Target, an N-acetyltransferase from a Saprospirales bacterium (possibly one domain of it): MKIQIREIKEYKLDPEMAAKIAYLLQGSFSGYPRGKHFLHQLPSFRLLAESKDTLEGHVAIHHRIISCGEMIYNIFGISDLCVTEKSRKTGIATDLMTKLEQMAVEAQIDFLVLVTNVHEFYAKNGFERAENVCRWVMVQNNKSLGLVRRRVEDGLMYKKLSDLDWPNGELDLMGHIF
Starting antibody Fv, heavy chain (HC) and light chain (LC): VH: EVQLVESGGGLVKPGGSLKLSCTASGFTFSSYHMSWVRQTPEKRLEWVAFINPKSDYIYYPDTVKGRFTISRDNAENTLYLQMSSLKSEDTAIYYCARKLHLTLDYWGLGTTLTVSS VL: DIQMTQSPSSLSASLGGRVTITCKASQDIREALAWYQHKPGKGPRLLIHYAKILAPGIPSRFSGSGSGRDYSFSISNLEPEDVATYYCLQYRNGLSFGAGTKLELK

Computed backbone of the complex, before any changes:
């Protein structure tokens, strides 16, 4: 099976592909809203793993800055990494992450950042757990509910991409959680 | 400046044991994944062991699994390789290497292990 | 496991010249490939990662290209300091090195 990985900027996403992404997400994540291709906010772009006309894998990327004290960091926030059931064990999720990492290193991104309860998978892929208290905008049912300040319950993980070390202080995610 | 200095190599008889050390300086050792790589007498490079910052993810190729143990002491900025049940095929120069992203960005000078009767 | 076939095993070139070294993988490695320079008495030095991205501090006379199974590494404007053995490394699945290419000056 020959898999092609391509980038799609969110504003260029057509309705047909949005529907394919929504179907994949609903099948991959318990409780993901039917017919939606995002939860809290649209990402900046996505990577799609495709076989002919079939979507086999997906990851969404939130390109933003975050801050700790007076320092700011340029990051790729990662969400909604998933692969179809039939394509599991073929390495597609790892290939998506490797492609993203290549893009991030070339663009001089400081960190890859994500929230996950599947820590073992990401640790194998070079991510480390973080214990920072975070601030973010809580978004629920398409409404901003205000700022929250706490440790991320499921777990915050990061991967360093340069000599820059991960900060130990409180993080402002400067937007929604991803 | 990043520096990695290996030590502890030497001559060992088959079946013997030896522990290698690697002292790190010039970077935050506790923030990096670390690896051991060896160069055989035929000049081939072979990966030997991997350890993450917290030592809770460790991996070996089948050629050394069960015989070699990688460990680290982050307070002393030191990486270790404990080798046992040594074979002549283990004769090599052993390098300590720092991992950044998916690749090894800094290597030490190496220390030589010879396994001979 | 993924095997890397590196060619040539050795080569000789003039100062100021250009050389090209290739690595072929036994399967698609999706550009998860690095190039290293190794001099006697020193550890290997990372030159290129992700097939084409220069490591920090590496001059642009070093370059890499390729995709799928087929990768190339080139040095232009050869200098005496470039006398070394060069290795490719794939890191898509496990770590596998090429056999090396020894570069000498005429």
């Amino acid at each position: 099976m020959k898999i092609q990985i391509r980038e799609i900027k969110e504003y260029k996403l057509d309705p047909e592909m949005a529907a394919k992404i929504a179907y994949l997400l609903q099948g991959s994540f318990s409780g993901y809203p039917r017919g939606k291709h995002f939860l809290h906010q649209l990402p900046s772009f996505r990577l799609l793993a495709e076989s002919k006309d079939t979507l086999e894998g997906h990851v969404a990327i939130h390109h933003r800055i975050i801050s700790c004290g007076e320092m700011i960091y340029n990051i790729f926030g990662i969400s909604d990494l998933c692969v179809t059931e039939k394509s599991r064990k073929t390495g597609i999720a790892t290939d998506l992450m490797t492609k993203l990492e290549q893009m991030a290193v070339e663009a001089q991104i400081d960190f890859l950042v994500l929230v996950t309860n599947v820590h073992e998978f990401y640790a194998k892929n070079g991510f480390e757990r973080a214990e920072n208290v975070c601030r973010w905008v809580m978004v629920q049912n398409n409404k901003s509910l205000g700022l929250v300040r706490r440790r991320v319950e499921d777990g915050l993980m990061y991967k360093k991409l340069s000599d820059l070390d991960w900060p130990n202080g409180e993080l402002d995610l400067m937007g929604h959680i991803f | 400046e990043v520096q990695l200095v290996e030590s502890g190599g030497g001559l060992v008889k088959p079946g013997g044991s030896l522990k290698l050390s690697c002292t790190a300086s010039g970077f935050t050792f506790s923030s990096y994944h670390m690896s051991w790589v060896r160069q055989t007498p035929e000049k081939r490079l072979e990966w030997v062991a991997f350890i993450n910052p917290k030592s809770d993810y460790i991996y070996y190729p089948d050629t050394v699994k069960g015989r070699f143990t990688i460990s680290r002491d982050n307070a002393e900025n030191t990486l270790y390789l404990q080798m046992s049940s040594l074979k002549s095929e283990d004769t090599a120069i052993y390098y300590c290497a720092r991992k950044l992203h998916l690749t090894l960005d800094y290597w030490g000078l190496g220390t030589t292990l010879t396994v001979s009767s | 496991d993924i095997q890397m076939t590196q060619s040539p095993s050795s080569l000789s070139a003039s100062l100021g010249g250009r050389v090209t070294i290739t690595c072929k993988a036994s399967q698609d490695i999706r550009e998860a490939l690095a190039w290293y320079q190794h001099k006697p008495g020193k550890g290997p030095r990372l030159l290129i990662h992700y097939a084409k991205i220069l490591a920090p501090g590496i001059p642009s006379r070093f370059s890499g290209s390729g995709s799928g199974r087929d990768y190339s590494f080139s040095i232009s404007n050869l200098e005496p300091e470039d006398v070394a053995t060069y290795y490719c490394l794939q890191y898509r699945n496990g770590l596998s090195f090429g056999a090396g290419t020894k570069l000498e000056l005429k």

Every structure here, and every verdict of better or worse binding, is a computed prediction that no experiment has checked. Residue numbers run sequentially along each chain shown.

The antibody sits on a markedly charged patch of the target. Its centre is a helical stretch carrying D95, E101, Q102, V105 and E106. On one side lies a loop with G126 and E128, on the other the segment K159 to D165, where two lysines are followed by L161, S162 and D163. In the starting design the LC covers the helix: R30 and R92 form salt bridges with target D95, while Y50 and I53 rest against the helix further along. CDR-H3 bridges the helix and L161, and CDR-H1 and CDR-H2 reach E128, K160 and D165. Each candidate below is compared with the incumbent, the best design so far, which at the outset is the starting antibody.

**Candidate 1: HC T28E, R98Y and H101M**

In the incumbent, HC T28 hydrogen-bonds to target D165, and R98 forms a salt bridge with D163. H101 nestles among E101, V105 and L161 and hydrogen-bonds to the backbone of L161. With all three replaced, the candidate is predicted to bind far more weakly, and the incumbent stays. The model settles on no reliable placement, so new contacts cannot be read. One plausible cost is charge: E28 brings an acid towards D165, and Y98 gives up a positive charge near D163.

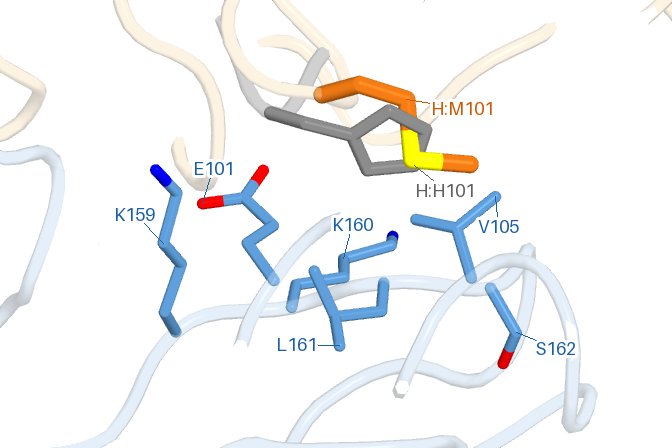
HC H101M in close-up, with the old side chain gray, the new one orange and target residues E101, V105, K159, K160, L161 and S162 blue. These views use one predicted model apiece and draw its polar contacts as dashes; the text goes by what most predictions agree on, which may be fewer bonds.

**Candidate 2: LC E31Q and R92Y**

LC E31 hydrogen-bonds to target Q102, and R92 pairs with D95 in a salt bridge. Replacing both is predicted to be neutral, so the incumbent is kept. Q31 preserves the hydrogen bond to Q102. Y92 exchanges the salt bridge for a hydrogen bond to D95 and contact with T94 and D95, which probably offsets the lost charge pairing. Elsewhere, HC L102 loses its contact with T98 while HC N52 gains one with E128.

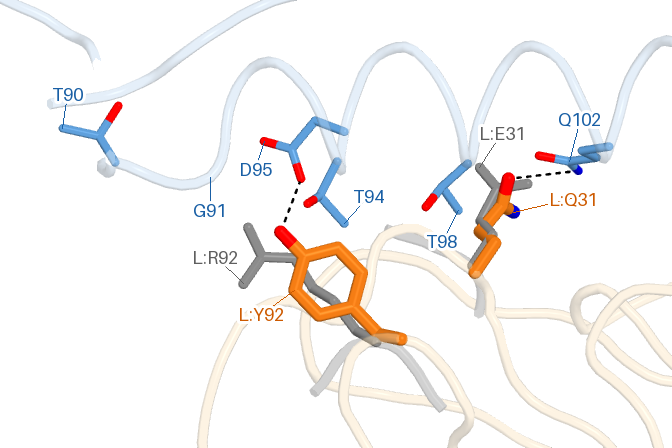
LC R92Y and E31Q near target residues T90, G91, T94, D95, T98 and Q102.

**Candidate 3: HC Y32R with LC E31M and R92W**

HC Y32 lies against target K160 and hydrogen-bonds to K160 and D163. LC E31 and R92 make the same contacts with Q102 and D95 as before. The modelled interaction gets much weaker with this trio, and the incumbent holds. Again no dependable pose emerges. R32 would put a positive charge beside K160, a possible source of trouble, but the three replacements cannot be separated.

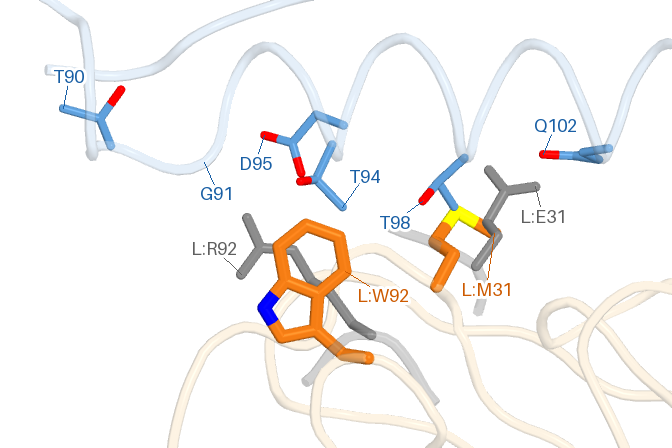
LC R92W and E31M near target residues T90, G91, T94, D95, T98 and Q102.

**Candidate 4: HC S31M and Y57N with LC E31R**

HC S31 only grazes target K160 and D165, and HC Y57 has a similarly slight contact with A123. LC E31 hydrogen-bonds to Q102. Together the replacements are expected to hurt binding, and the incumbent remains. M31 now lies against D165, N57 is no better engaged than Y57 was, and R31 is left with a marginal contact to Q102. The missing hydrogen bond may contribute; several HC contacts with the helix and G126 also disappear.

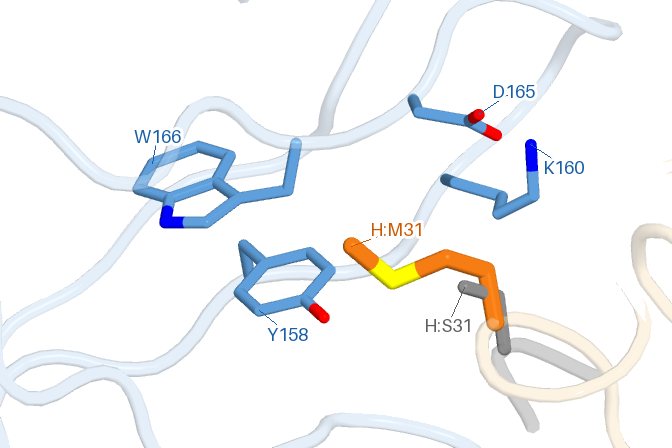
HC S31M near target residues Y158, K160, D165 and W166.

**Candidate 5: LC R30S and R92T**

Both arginines form salt bridges with target D95; R30 also rests against D95 and hydrogen-bonds to the backbone of I3. The predicted effect of replacing them is strongly negative, and the incumbent is unchanged. S30 keeps a hydrogen bond to D95, but T92 has only a faint contact with T94. Removing both positive charges facing D95 is the likely problem, though the pair does not show which arginine matters more.

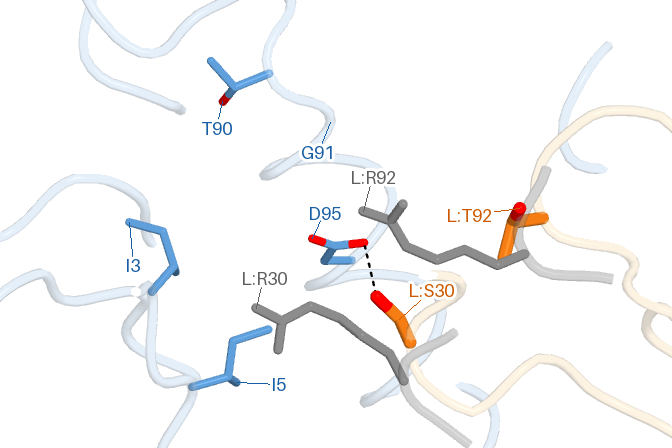
LC R30S and R92T near target residues I3, I5, T90, G91 and D95.

**Candidate 6: LC K52Y**

LC K52 sits at the edge of the helix, with little more than a passing contact with target Q102 and E106. Its replacement by tyrosine is predicted to be beneficial, and this candidate becomes the new incumbent. Y52 lies against Q102 and E106 and hydrogen-bonds to E106. The larger aromatic side chain probably turns an idle position into a working one. HC L100 also gains contact with K160, and the backbone of LC Y50 now hydrogen-bonds to Q102.

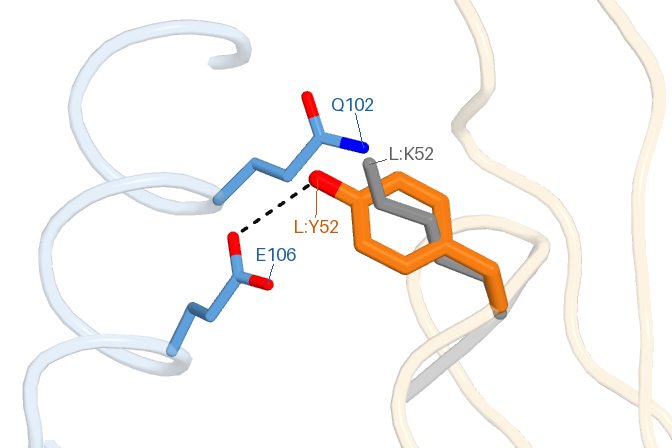
LC K52Y near target residues Q102 and E106.

**Candidate 7: HC H33Q**

HC H33 rests against target G126 and E128 and hydrogen-bonds to E128. Modelled binding is essentially unchanged by glutamine, so the incumbent stays. Q33 makes only weak contact with the same two residues. The contacts alone would suggest a loss, and they do not explain why none is predicted.

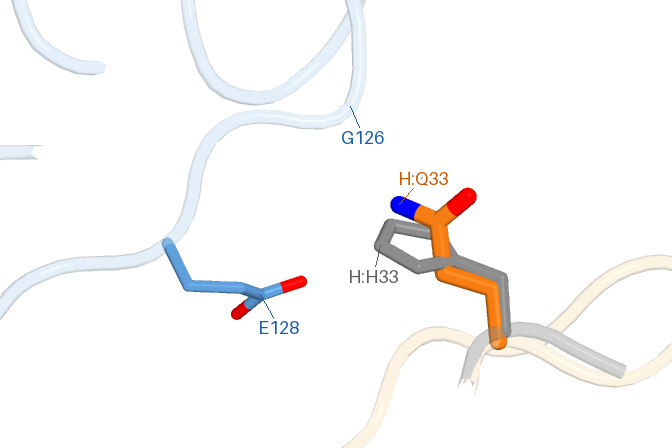
HC H33Q near target residues G126 and E128.

**Candidate 8: HC L102S with LC R92Y and N93D**

HC L102 lies against target T98 and E101, LC R92 forms its salt bridge with D95, and LC N93 has no steady contact. This combination is predicted to bind more tightly and takes over as the incumbent. S102 hydrogen-bonds to E101 through both backbone and side chain, and its side chain also reaches K159. A small polar residue plausibly suits that charged pair better than leucine. Y92 again touches T94 and D95 and hydrogen-bonds to D95, while D93 still contacts nothing steadily. The gain belongs to the set, not to any one member.

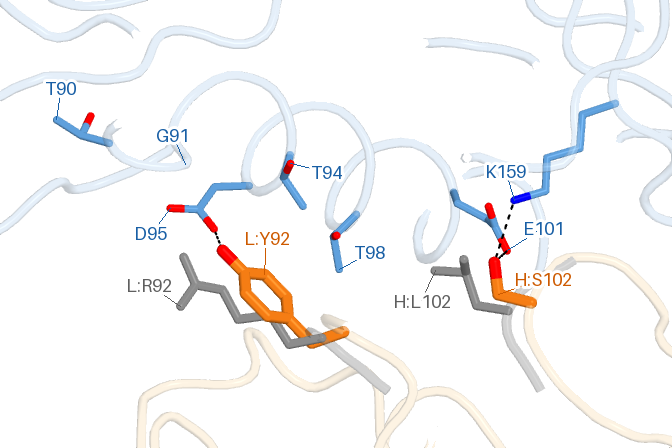
LC R92Y and HC L102S near target residues T90, G91, T94, D95, T98, E101 and K159.

**Candidate 9: LC I53K**

LC I53 rests against target E106. With lysine there, binding is predicted to weaken, and the incumbent survives. Despite its opposite charge, K53 makes only slight contact with E106 and no salt bridge. Losing isoleucine's nonpolar contact is a likely cost. Hydrogen bonds from HC Y32 to K160, and from LC E31 and the Y50 backbone to Q102, vanish too.

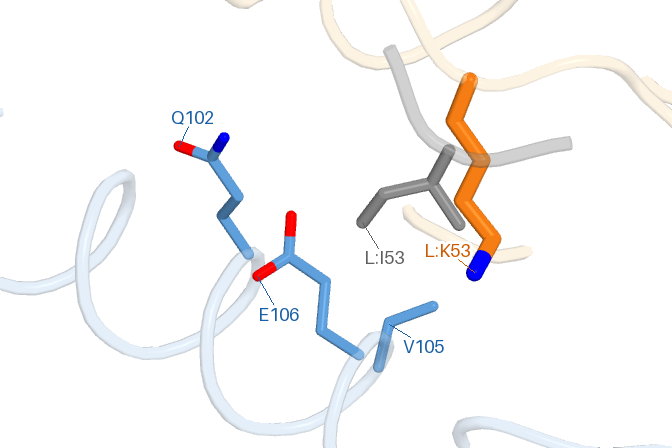
LC I53K near target residues Q102, V105 and E106.

**Candidate 10: HC Y59D and S102H with LC Y92W**

HC Y59 has no steady target contact. HC S102 holds E101 and K159 with hydrogen bonds, and LC Y92 touches T94 and D95 while hydrogen-bonding to D95. The trio is predicted to be strongly deleterious, leaving the incumbent in place. H102 retains the side-chain hydrogen bonds but loses the backbone one to E101. W92 spreads onto T98 yet no longer hydrogen-bonds to D95, a loss that may matter. LC R30 also loses contacts with I3 and D95.

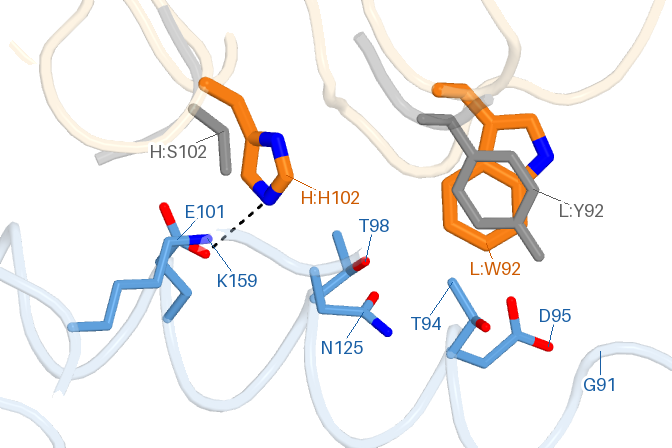
LC Y92W and HC S102H near target residues G91, T94, D95, T98, E101, N125 and K159.

**Candidate 11: HC H33Q and P53A**

HC H33 contacts target G126 and E128 and hydrogen-bonds to E128; P53 rests against E128. The modelled interaction gets stronger with both replaced, and the pair is carried forward as the new incumbent. Q33 now hydrogen-bonds to E128 and to the backbone of G126. A53 keeps its contact with E128 and adds a backbone hydrogen bond, which alanine permits more readily than proline. H33Q alone was neutral in an earlier incumbent, so P53A or the pairing may matter, but P53A was never tried alone. The gain comes despite losing the R98 salt bridge with D163.

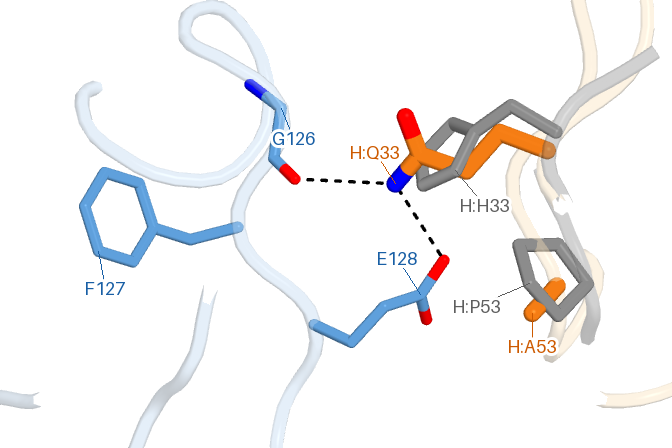
HC H33Q and P53A near target residues G126, F127 and E128.

**Candidate 12: HC H101N**

HC H101 rests against target V105 and L161, hydrogen-bonds to the backbone of L161, and shares a backbone-to-backbone hydrogen bond with K160. Asparagine is predicted to make no real difference, so the incumbent stands. N101 loses the K160 bond but keeps the other contacts, which probably explains the tolerance.

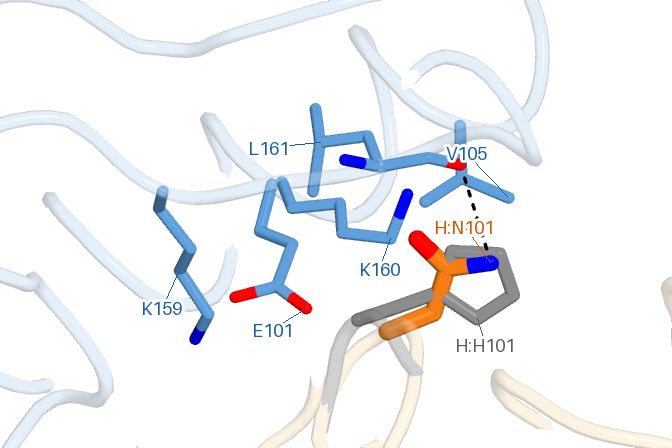
HC H101N near target residues E101, V105, K159, K160 and L161.

**Candidate 13: HC Y32Q and Y57I with LC Y92W**

HC Y32 lies against target K160, and Y57 against A123 and K124. LC Y92 touches T94 and D95 and hydrogen-bonds to D95. Replacing all three tyrosines is expected to hurt binding badly; the incumbent is retained. Q32 has only a weak contact with K160, I57 loses K124, and W92 again gains T98 but drops the D95 hydrogen bond. Lost aromatic contact with the lysines is one likely factor. HC A53 also loses its contacts with E128.

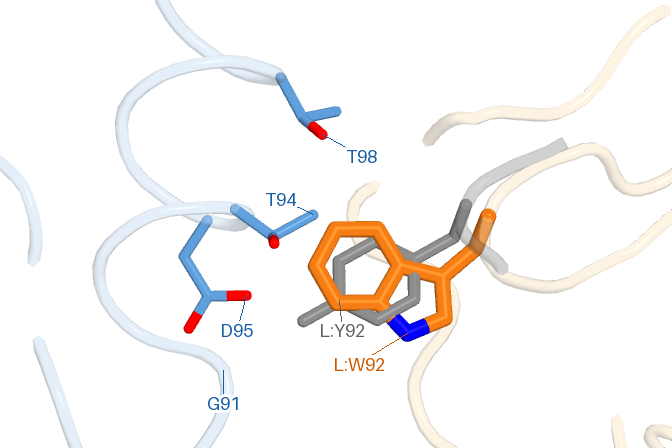
LC Y92W near target residues G91, T94, D95 and T98.

**Candidate 14: HC L100F and S102T with LC Y50G**

HC L100 rests against target K160, L161 and S162, and S102 hydrogen-bonds to E101 and K159. LC Y50 lies against E101 and Q102, with hydrogen bonds to both. The set is predicted to bind more weakly, and the incumbent is not displaced. F100 loses K160, T102 hardly engages E101 or K159, and G50 keeps only its backbone hydrogen bond to Q102. Removing the whole Y50 side chain is a plausible contributor.

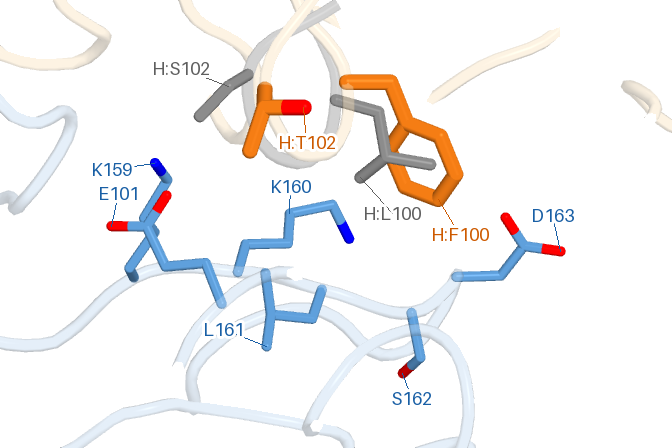
HC L100F and S102T near target residues E101, K159, K160, L161, S162 and D163.

**The final design**

The best design is candidate 11, predicted to bind far more tightly than the starting antibody. It carries HC H33Q, P53A and L102S, and LC K52Y, R92Y and N93D.

Final design: VH: EVQLVESGGGLVKPGGSLKLSCTASGFTFSSYQMSWVRQTPEKRLEWVAFINAKSDYIYYPDTVKGRFTISRDNAENTLYLQMSSLKSEDTAIYYCARKLHSTLDYWGLGTTLTVSS VL: DIQMTQSPSSLSASLGGRVTITCKASQDIREALAWYQHKPGKGPRLLIHYAYILAPGIPSRFSGSGSGRDYSFSISNLEPEDVATYYCLQYYDGLSFGAGTKLELK

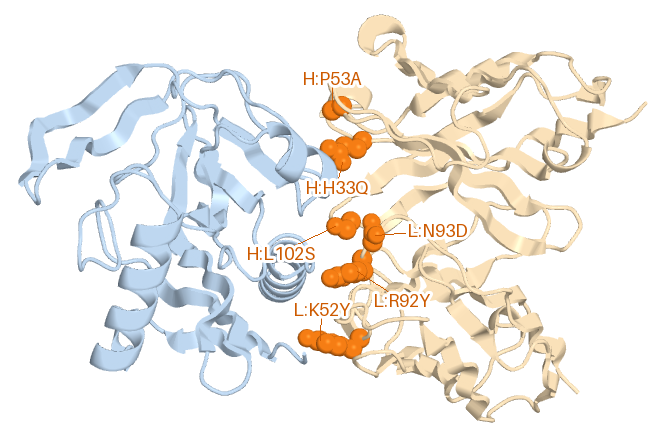
The whole final complex, with the target pale blue, the binder pale orange and the side chains that differ from the start shown as orange spheres.

**What this target wants from a binder**

Along the acidic helix, the predictions favor an LC that combines aromatic contact with hydrogen bonding. The clearest case is tyrosine at LC 52, tested alone, beside Q102 and E106. Isoleucine at LC 53 is also worth keeping, since lysine alone there weakens the prediction. At LC 92, tyrosine can stand in for arginine opposite D95, provided R30 remains; tryptophan fares badly each time, though always in company. Y50 looks useful against E101 and Q102, with the same reservation.

On the HC, the predictions favor a small polar serine at 102, between E101 and K159, and glutamine at 33 with alanine at 53 around G126 and E128. Both rest on combined replacements. Position 101 accepts histidine or asparagine, while Y32 seems best left against K160.

The main things to avoid are stripping positive charge from around D95 without replacing its contacts, adding acids near D165 or E128, and assuming that a larger or oppositely charged side chain will find a partner. HC D56 still lies near E128 in the final design, an unfavorable like-charge pairing that remains untested.